The target is a DUF333 domain-containing protein from Myxococcota, possibly a single domain of it.

Target sequence: MIRWNTLSVAVLIVAGSLLACKKSPKGGEARPAVGSCDMRSGAASGGSSICIDFHKEPNAKVREICSPSSGYILSTTPCNRAGSLGGCASENLTNWYYPSTRHSKPDDVEKECGSGKDLVRP

Starting nanobody, numbered sequentially along the chain: QVQLVESGGGLVQAGGSLRLSCAASGRTFFLKYMGWFRQAPGKEREFVAVVRFFKGTTDYAHSVKGRFTISRDNAKNTVYLQMNSLKPEDTAVYYCAVERYNFDGPDERYWGQGTQVTVSS

Structure prediction before any mutation:
């Protein structure tokens, strides 16, 4: 039988079970960005909709890949997060995911991040 | 992670044709190219054909140019290798490959399990 000497804390969490049908917003705050690569219109999107924030000056590989010849847009401003389902952050980058065949709801972004990246809110 | 499943291999007489298919699933975004390699018994795996994702440009090994055609169906996430005028020298296991950009490290290459093509004389 579960001891309820911590009932107020456990009841608060468990008592919200019907309220938890709509989960609390997951993920941390978005990190500052010094620029971005918008890949949403590029052919290499593979049915996904993605914009990448840089948290540090982009390296040569990012600059080579993020080019008009790929249909990608390199910018000194962060991704427009309007309509984003969420992001997966690493030390240097955040991938922002937008509605697409592969990602239709925020839980899909959480799965995309896995254990290797931090989920962030748009 | 990208999963690749090849199909269409088999036994065919010299001069015949086969069409290989490779279906991609999983993280099929940030794709750089899709292509085919082959490995005959006792030989190293060798390049056969590639189609690049953005411009759709193709490239072929000299030994197959003019006989093989690579194409892609974006709606099905599938690449095809049409192999015409087959020779016994084309006998090999054919592997589908895809390379994915990785902005946090080395680009990632994924391989299928392979499909056997046997060309009898």
């Amino acid at each position: 039988m579960i001891r309820w000497n911590t009932l107020s804390v456990a009841v608060l969490i468990v008592a919200g079970s019907l309220l938890a049908c709509k989960k609390s917003p997951k993920g941390g705050e978005a990190r500052p960005a010094v620029g971005s690569c918008d890949m949403r219109s590029g052919a290499a999107s593979g049915g996904s909709s993605i914009c990448i924030d840089f948290h540090k000056e982009p390296n040569a590989k990012v600059r080579e890949i993020c080019s008009p010849s790929s249909g990608y847009i390199l910018s000194t401003t962060p991704c427009n997060r309007a309509g984003s389902l969420g992001g997966c952050a690493s030390e240097n980058l955040t991938n922002w995911y937008y509605p697409s065949t592969r990602h239709s709801k925020p839980d899909d972004v959480e799965k995309e991040c896995g254990s290797g990246k931090d989920l962030v809110r748009p | 992670q990208v999963q690749l499943v090849e199909s269409g291999g088999g036994l065919v007489q010299a001069g015949g044709s086969l069409r290989l298919s490779c279906a991609a699933s999983g993280r099929t975004f940030f794709l750089k190219y899709m292509g085919w390699f082959r490995q005959a018994p006792g030989k190293e795996r060798e390049f056969v054909a590639v189609v690049r994702f953005f411009k759709g440009t193709t490239d072929y090994a000299h030994s197959v140019k003019g006989r093989f055609t690579i194409s892609r169906d974006n709606a099905k996430n599938t690449v095809y290798l049409q192999m015409n005028s087959l020779k016994p020298e084309d006998t090999a296991v054919y592997y589908c490959a895809v390379e994915r950009y990785n902005f946090d490290g080395p680009d990632e290459r994924y391989w299928g399990q392979g499909t056997q093509v046997t060309v009898s004389s």

All structures and changes in binding described here are predicted by computation, and none is measured.

## Trial 1: F54L

F54, in the nanobody's CDR2, rests against target A43 and S70, and the edit replaces its ring with leucine. F54L is expected to enhance affinity and becomes the working design. L54 lies against target Y72 instead. A smaller, branched hydrophobic side chain may settle more easily beside this loop tyrosine.

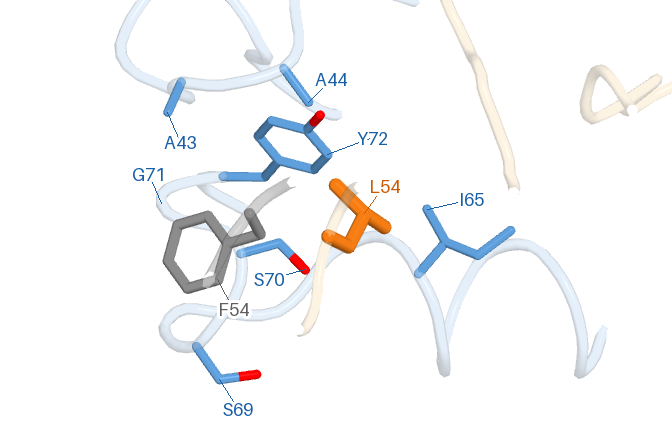
F54L near target A43, S70 and Y72, with the old side chain in gray, the new one in orange and target residues in blue. These views use one predicted model apiece and draw its polar contacts as dashes; the text counts only contacts that most of the models share.

## Trial 2: F103M

In CDR3, F103 sits among the hydrophobic target residues M39, I52, I65 and L93. With F103M, predicted binding is weaker, and the working design keeps phenylalanine. The variant has no reliable bound structure to inspect. Methionine preserves hydrophobicity but is more flexible, and it may anchor the loop less well with this particular set of neighboring residues.

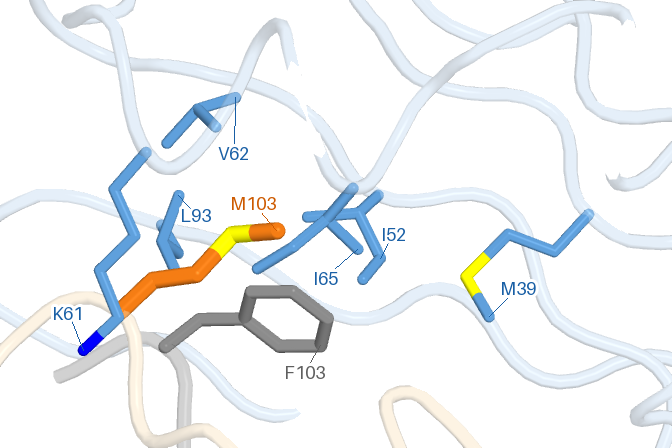
F103M with target M39, I52, I65 and L93.

## Trial 3: G26S/T28N/F29H

These edits all fall in CDR1. The backbone of G26 hydrogen-bonds to target R102, T28 grazes target S45 and G46, and F29 nestles against target S48, I50, R102 and E112. The variant scores far below the working design and is dropped. Its placement on the target is uncertain. Putting a polar histidine beside target I50 is a plausible cost, although either accompanying edit could contribute.

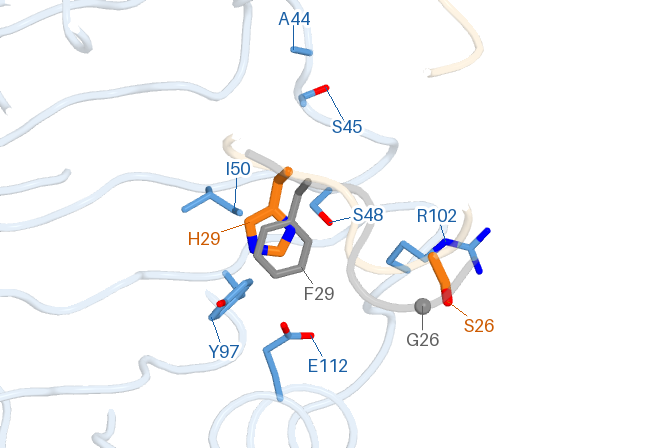
F29H and G26S near target S48, I50, R102 and E112.

## Trial 4: F29H/F53S/G105L

Here the edits span all three CDRs. F29 covers the patch around target I50, F53 only brushes target A44, and the G105 backbone hydrogen-bonds to target K61. This combination is a much poorer predicted binder and is set aside. Again, no dependable complex emerges. Sharing F29H with the previous trial casts suspicion on histidine without isolating it, since replacing glycine with bulky leucine could also distort CDR3.

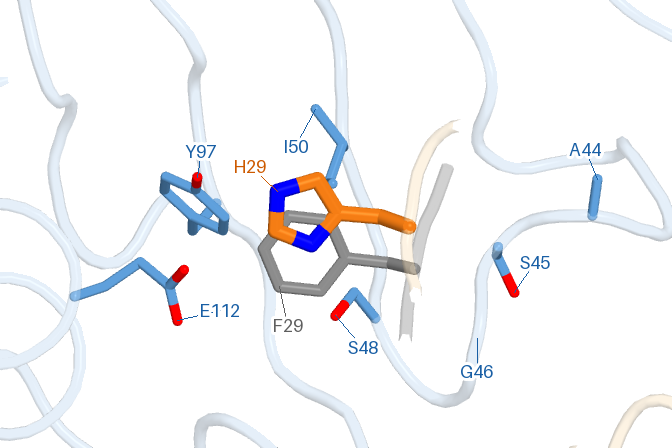
F29H among target S48, I50, Y97 and E112.

## Trial 5: F29W/F30L/R109K

In CDR1, F29 touches target S48, I50, R102 and E112, while F30 touches target M39, I50 and I52. R109, in CDR3, has no lasting contact with the target. Predicted binding becomes much stronger, and all three edits enter the working design.

W29 spans target M39, S48, I50 and Y97, L30 retains only M39, and K109 stays out of contact. Elsewhere, F103 trades target L93 for V62, D104 gains packing and a hydrogen bond with target N92, and L54 leaves target Y72. The broad tryptophan ring may cover the hydrophobic patch better while the smaller leucine makes room, but this trial cannot divide the credit.

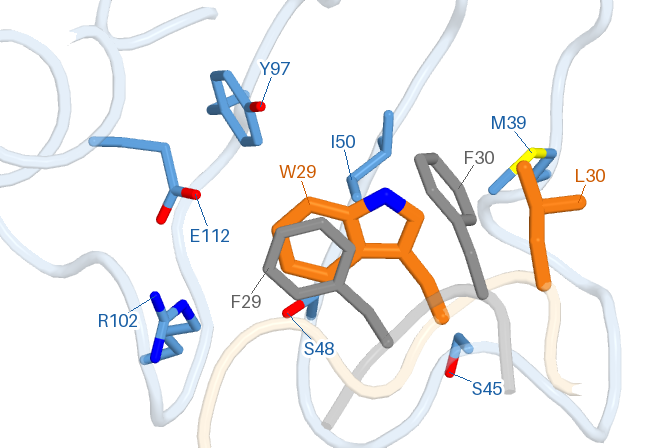
F29W and F30L with target M39, S48, I50 and Y97.

## Trial 6: R27Q/L30I

R27, in CDR1, forms a salt bridge with target E112 and a hydrogen bond to its backbone, despite lying near the like-charged target R102. L30 leans on target M39. R27Q/L30I is expected to reduce affinity sharply and is not kept. I30 still meets M39, but Q27 makes only glancing contact with E112. The missing charge pair is the likelier explanation, though isoleucine's branching near the backbone may also matter.

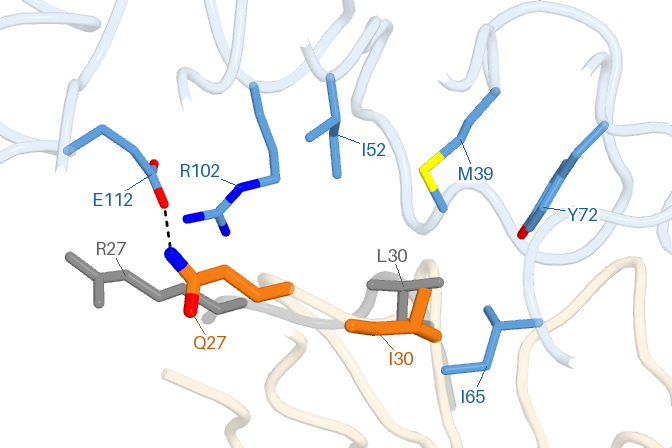
R27Q and L30I with target M39, R102 and E112.

## Trial 7: G26W/R27N

G26 now sits at the fringe of target R102, next to the salt bridge between R27 and target E112. Substituting tryptophan and asparagine gives a variant that scores far below the working design, so both edits are discarded. No bound arrangement can be trusted. Asparagine lacks arginine's charge and reach, and tryptophan may crowd a position that previously had no side chain.

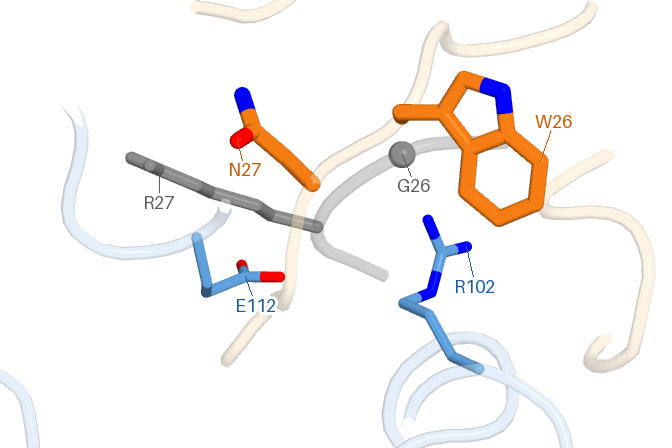
G26W and R27N beside target R102 and E112.

## Trial 8: W29R/L30M/L54I

W29 lies across target M39, S48, I50 and Y97, L30 touches target M39, and L54 touches target S70. After the three substitutions, predicted binding is far weaker, leaving the working design unchanged. The complex is too uncertain to assign contacts. Two edits preserve hydrophobic character, so the main suspect is W29R, which brings a charge to a largely nonpolar patch.

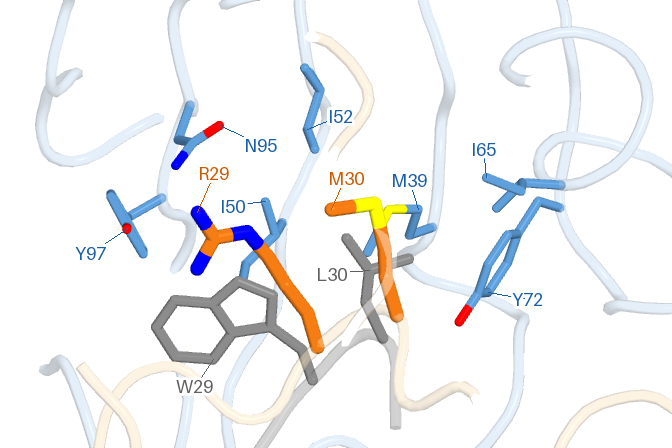
W29R and L30M with target M39, I50, Y72 and Y97.

## Trial 9: W29F

This edit restores the original phenylalanine where W29 contacts target M39, S48, I50 and Y97. The result is a poorer predicted binder, and tryptophan stays. F29 holds on to M39 and I50 but reaches neither S48 nor Y97. Because nothing else changes, the comparison supports a contribution from tryptophan to the gain in trial 5, probably through its larger surface.

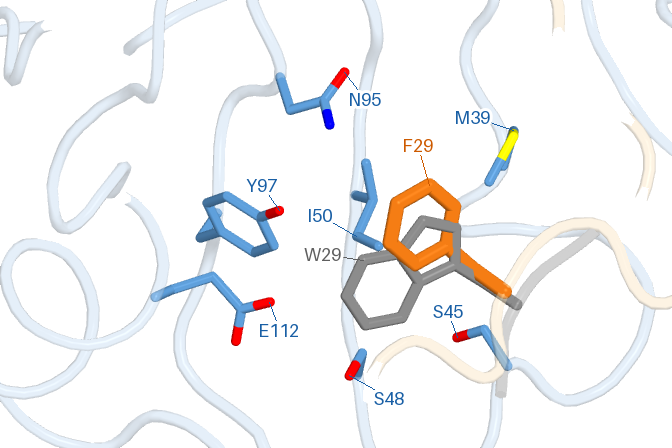
W29F with target M39, S48, I50 and Y97.

## Trial 10: W29F/Y101F/G105S

The same replacement of W29, over target I50 and its neighbors, comes with two CDR3 edits. Y101 rests on target I65, and G105 bonds through its backbone to target K61. Together they are expected to reduce affinity greatly, and none is retained. The model finds no convincing way to dock this variant. The loss exceeds that of W29F alone, suggesting a further cost from removing the tyrosine hydroxyl, restricting the glycine backbone, or both.

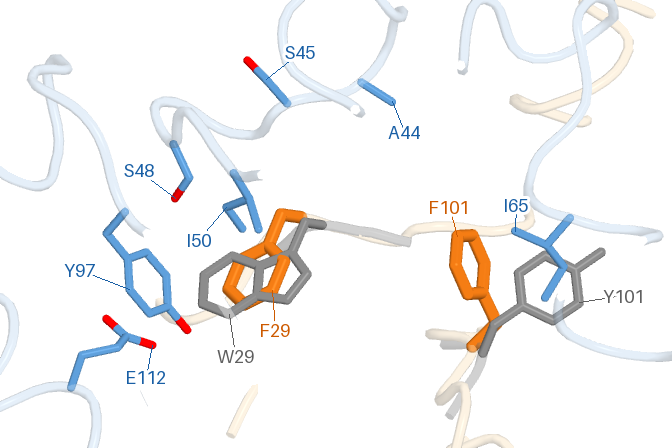
W29F and Y101F with target I50, I65 and Y97.

## Trial 11: W29Y/R52Y

Tyrosine replaces both W29, which covers target M39, S48, I50 and Y97, and R52, a CDR2 residue with no persistent target contact. The pair scores far below the working design and is rejected. Y29 touches M39 and I50 and hydrogen-bonds to target N95, while F103 regains target L93. Y52 remains out of contact. Reduced coverage at position 29 may account for some of the loss.

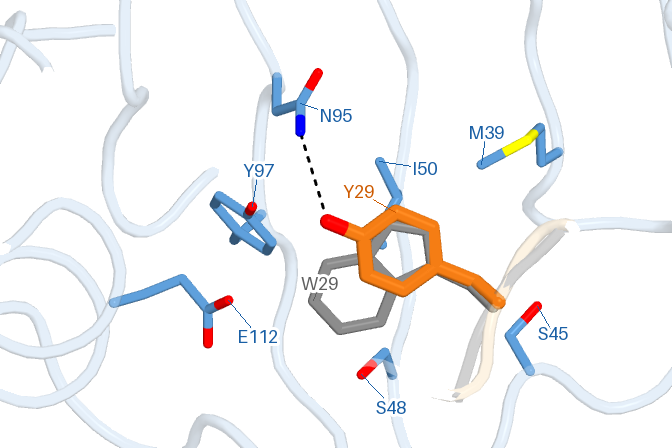
W29Y with target M39, I50, N95 and Y97.

## Trial 12: W29Y

W29Y now stands alone, replacing the ring that spans target M39, S48, I50 and Y97. Predicted binding is weaker, though less so than with the pair, and W29 remains. Y29 again touches M39 and I50 and bonds to target N95, which apparently does not compensate for losing S48 and Y97. The comparison also implies that R52Y added to the previous loss, for reasons the contacts do not reveal.

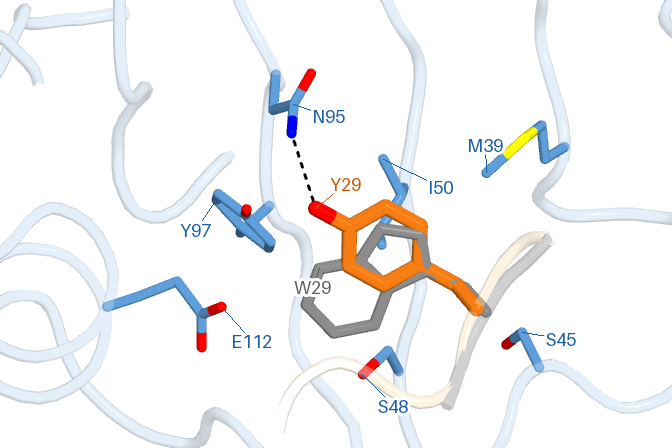
W29Y beside target S48, I50, N95 and Y97.

## Trial 13: N102Q/F103Y

In CDR3, the N102 backbone hydrogen-bonds to target K61, and F103 fits against target C37, I52, V62 and I65. The double edit yields a poorer predicted binder and is not adopted. Q102 preserves the backbone bond, and Y103 extends its contacts to target M39, F54 and L93, while W29 loses M39. Touching more residues need not help: burying a hydroxyl among nonpolar groups may be costly, although N102Q could share responsibility.

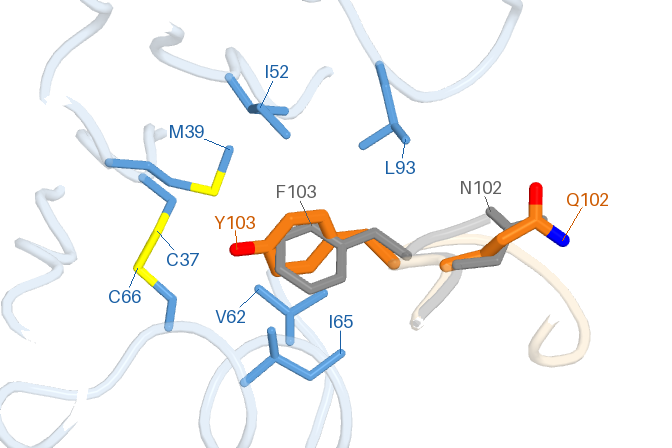
N102Q and F103Y with target C37, M39, I52, V62 and I65.

## Trial 14: W29S

Serine replaces W29, removing the ring that meets target M39, S48, I50 and Y97. The variant scores far below the working design, which keeps tryptophan. Its bound position cannot be established reliably. A small polar side chain presumably leaves the patch uncovered, consistent with the milder losses for phenylalanine and tyrosine, which each retain a ring.

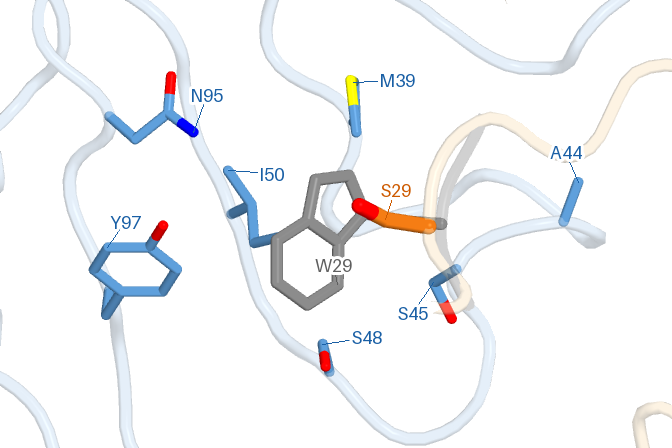
W29S laid onto the earlier design's pose, with target M39, S48, I50 and Y97.

## Trial 15: F53P/F103M

F53, in CDR2, no longer makes a consistent target contact, while F103 touches target C37, I52, V62 and I65. F53P/F103M is expected to enhance affinity, and both edits join the working design. M103 contacts the same residues as phenylalanine, P53 stays clear of the target, and L54 recovers target Y72.

Proline may stabilize a useful CDR2 shape, but neither edit is isolated here. F103M lowered predicted affinity in trial 2, so its effect may depend on the rest of the binder, or F53P may outweigh its cost.

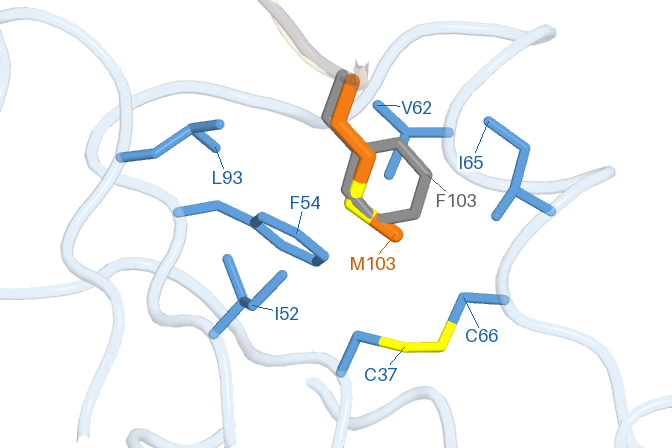
F103M with target C37, I52, V62 and I65.

## Trial 16: L30N/G105R/D107E

L30 lies against target M39 and Y72. In CDR3, G105 and D107 both engage target K61, through a backbone hydrogen bond and a salt bridge respectively. With these edits, predicted binding is weaker, and the working design stands.

Both K61 interactions survive, and N30 keeps its neighbors while adding hydrogen bonds to target Y72 and the target A44 backbone. W29, P53 and L54 also gain contacts. However, G26 loses its bond to target R102, and D104 separates from target N92. These losses, or the cost of stripping water from asparagine, may outweigh the gains.

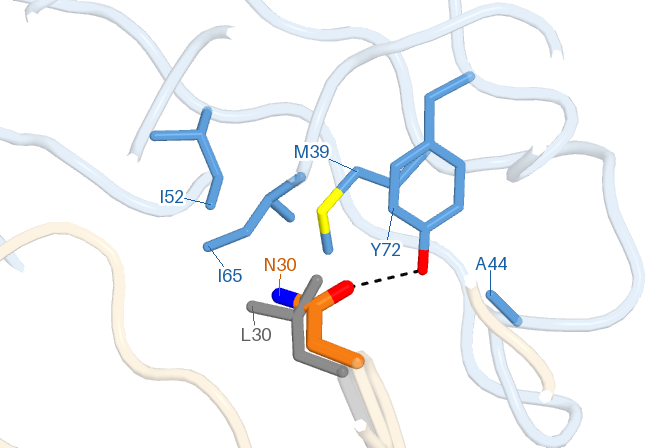
L30N with target M39, A44 and Y72.

## What the target favors

The best design overall comes from trial 15. It carries F29W, F30L, F53P, F54L, F103M and R109K, has a confidently modelled interface, and is a far better predicted binder than the starting nanobody.

Final sequence: QVQLVESGGGLVQAGGSLRLSCAASGRTWLLKYMGWFRQAPGKEREFVAVVRPLKGTTDYAHSVKGRFTISRDNAKNTVYLQMNSLKPEDTAVYYCAVERYNMDGPDEKYWGQGTQVTVSS

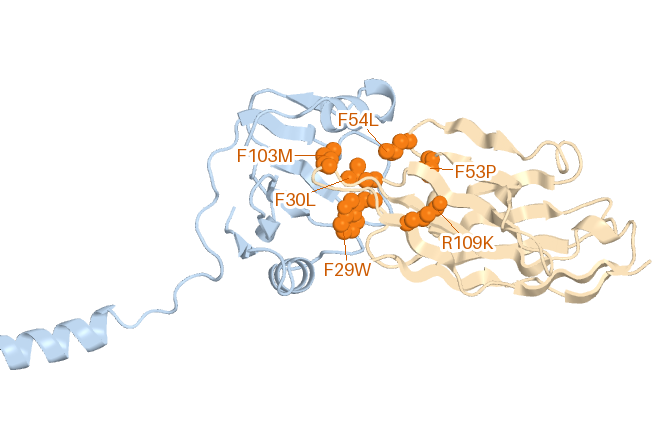
The final complex, with the target in pale blue, the binder in pale orange and side chains that differ from the start as orange spheres.

The predictions favor two hydrophobic anchors. Binder position 29 prefers tryptophan against target S48, I50 and Y97, the best-supported preference here. Position 103 suits a nonpolar side chain against target C37, I52, V62 and I65, with methionine or phenylalanine depending on context. Leucines at binder positions 30 and 54 add packing around target M39, S70 and Y72, and Y101 covers target I65.

Around these anchors, the favored design pairs R27 with target E112, D104 with target N92, and D107 with target K61. The backbones of N102 and G105 also bond to K61, and that of G26 to target R102. These residues are worth preserving, although none was tested alone.

The predictions argue against smaller or polar side chains at binder position 29 and, less directly, against removing the charge at 27, replacing glycines 26 and 105, or introducing tyrosine at 52 or 103. Extra hydrogen bonds appear to be a poor exchange for well-fitted hydrophobic packing on this target.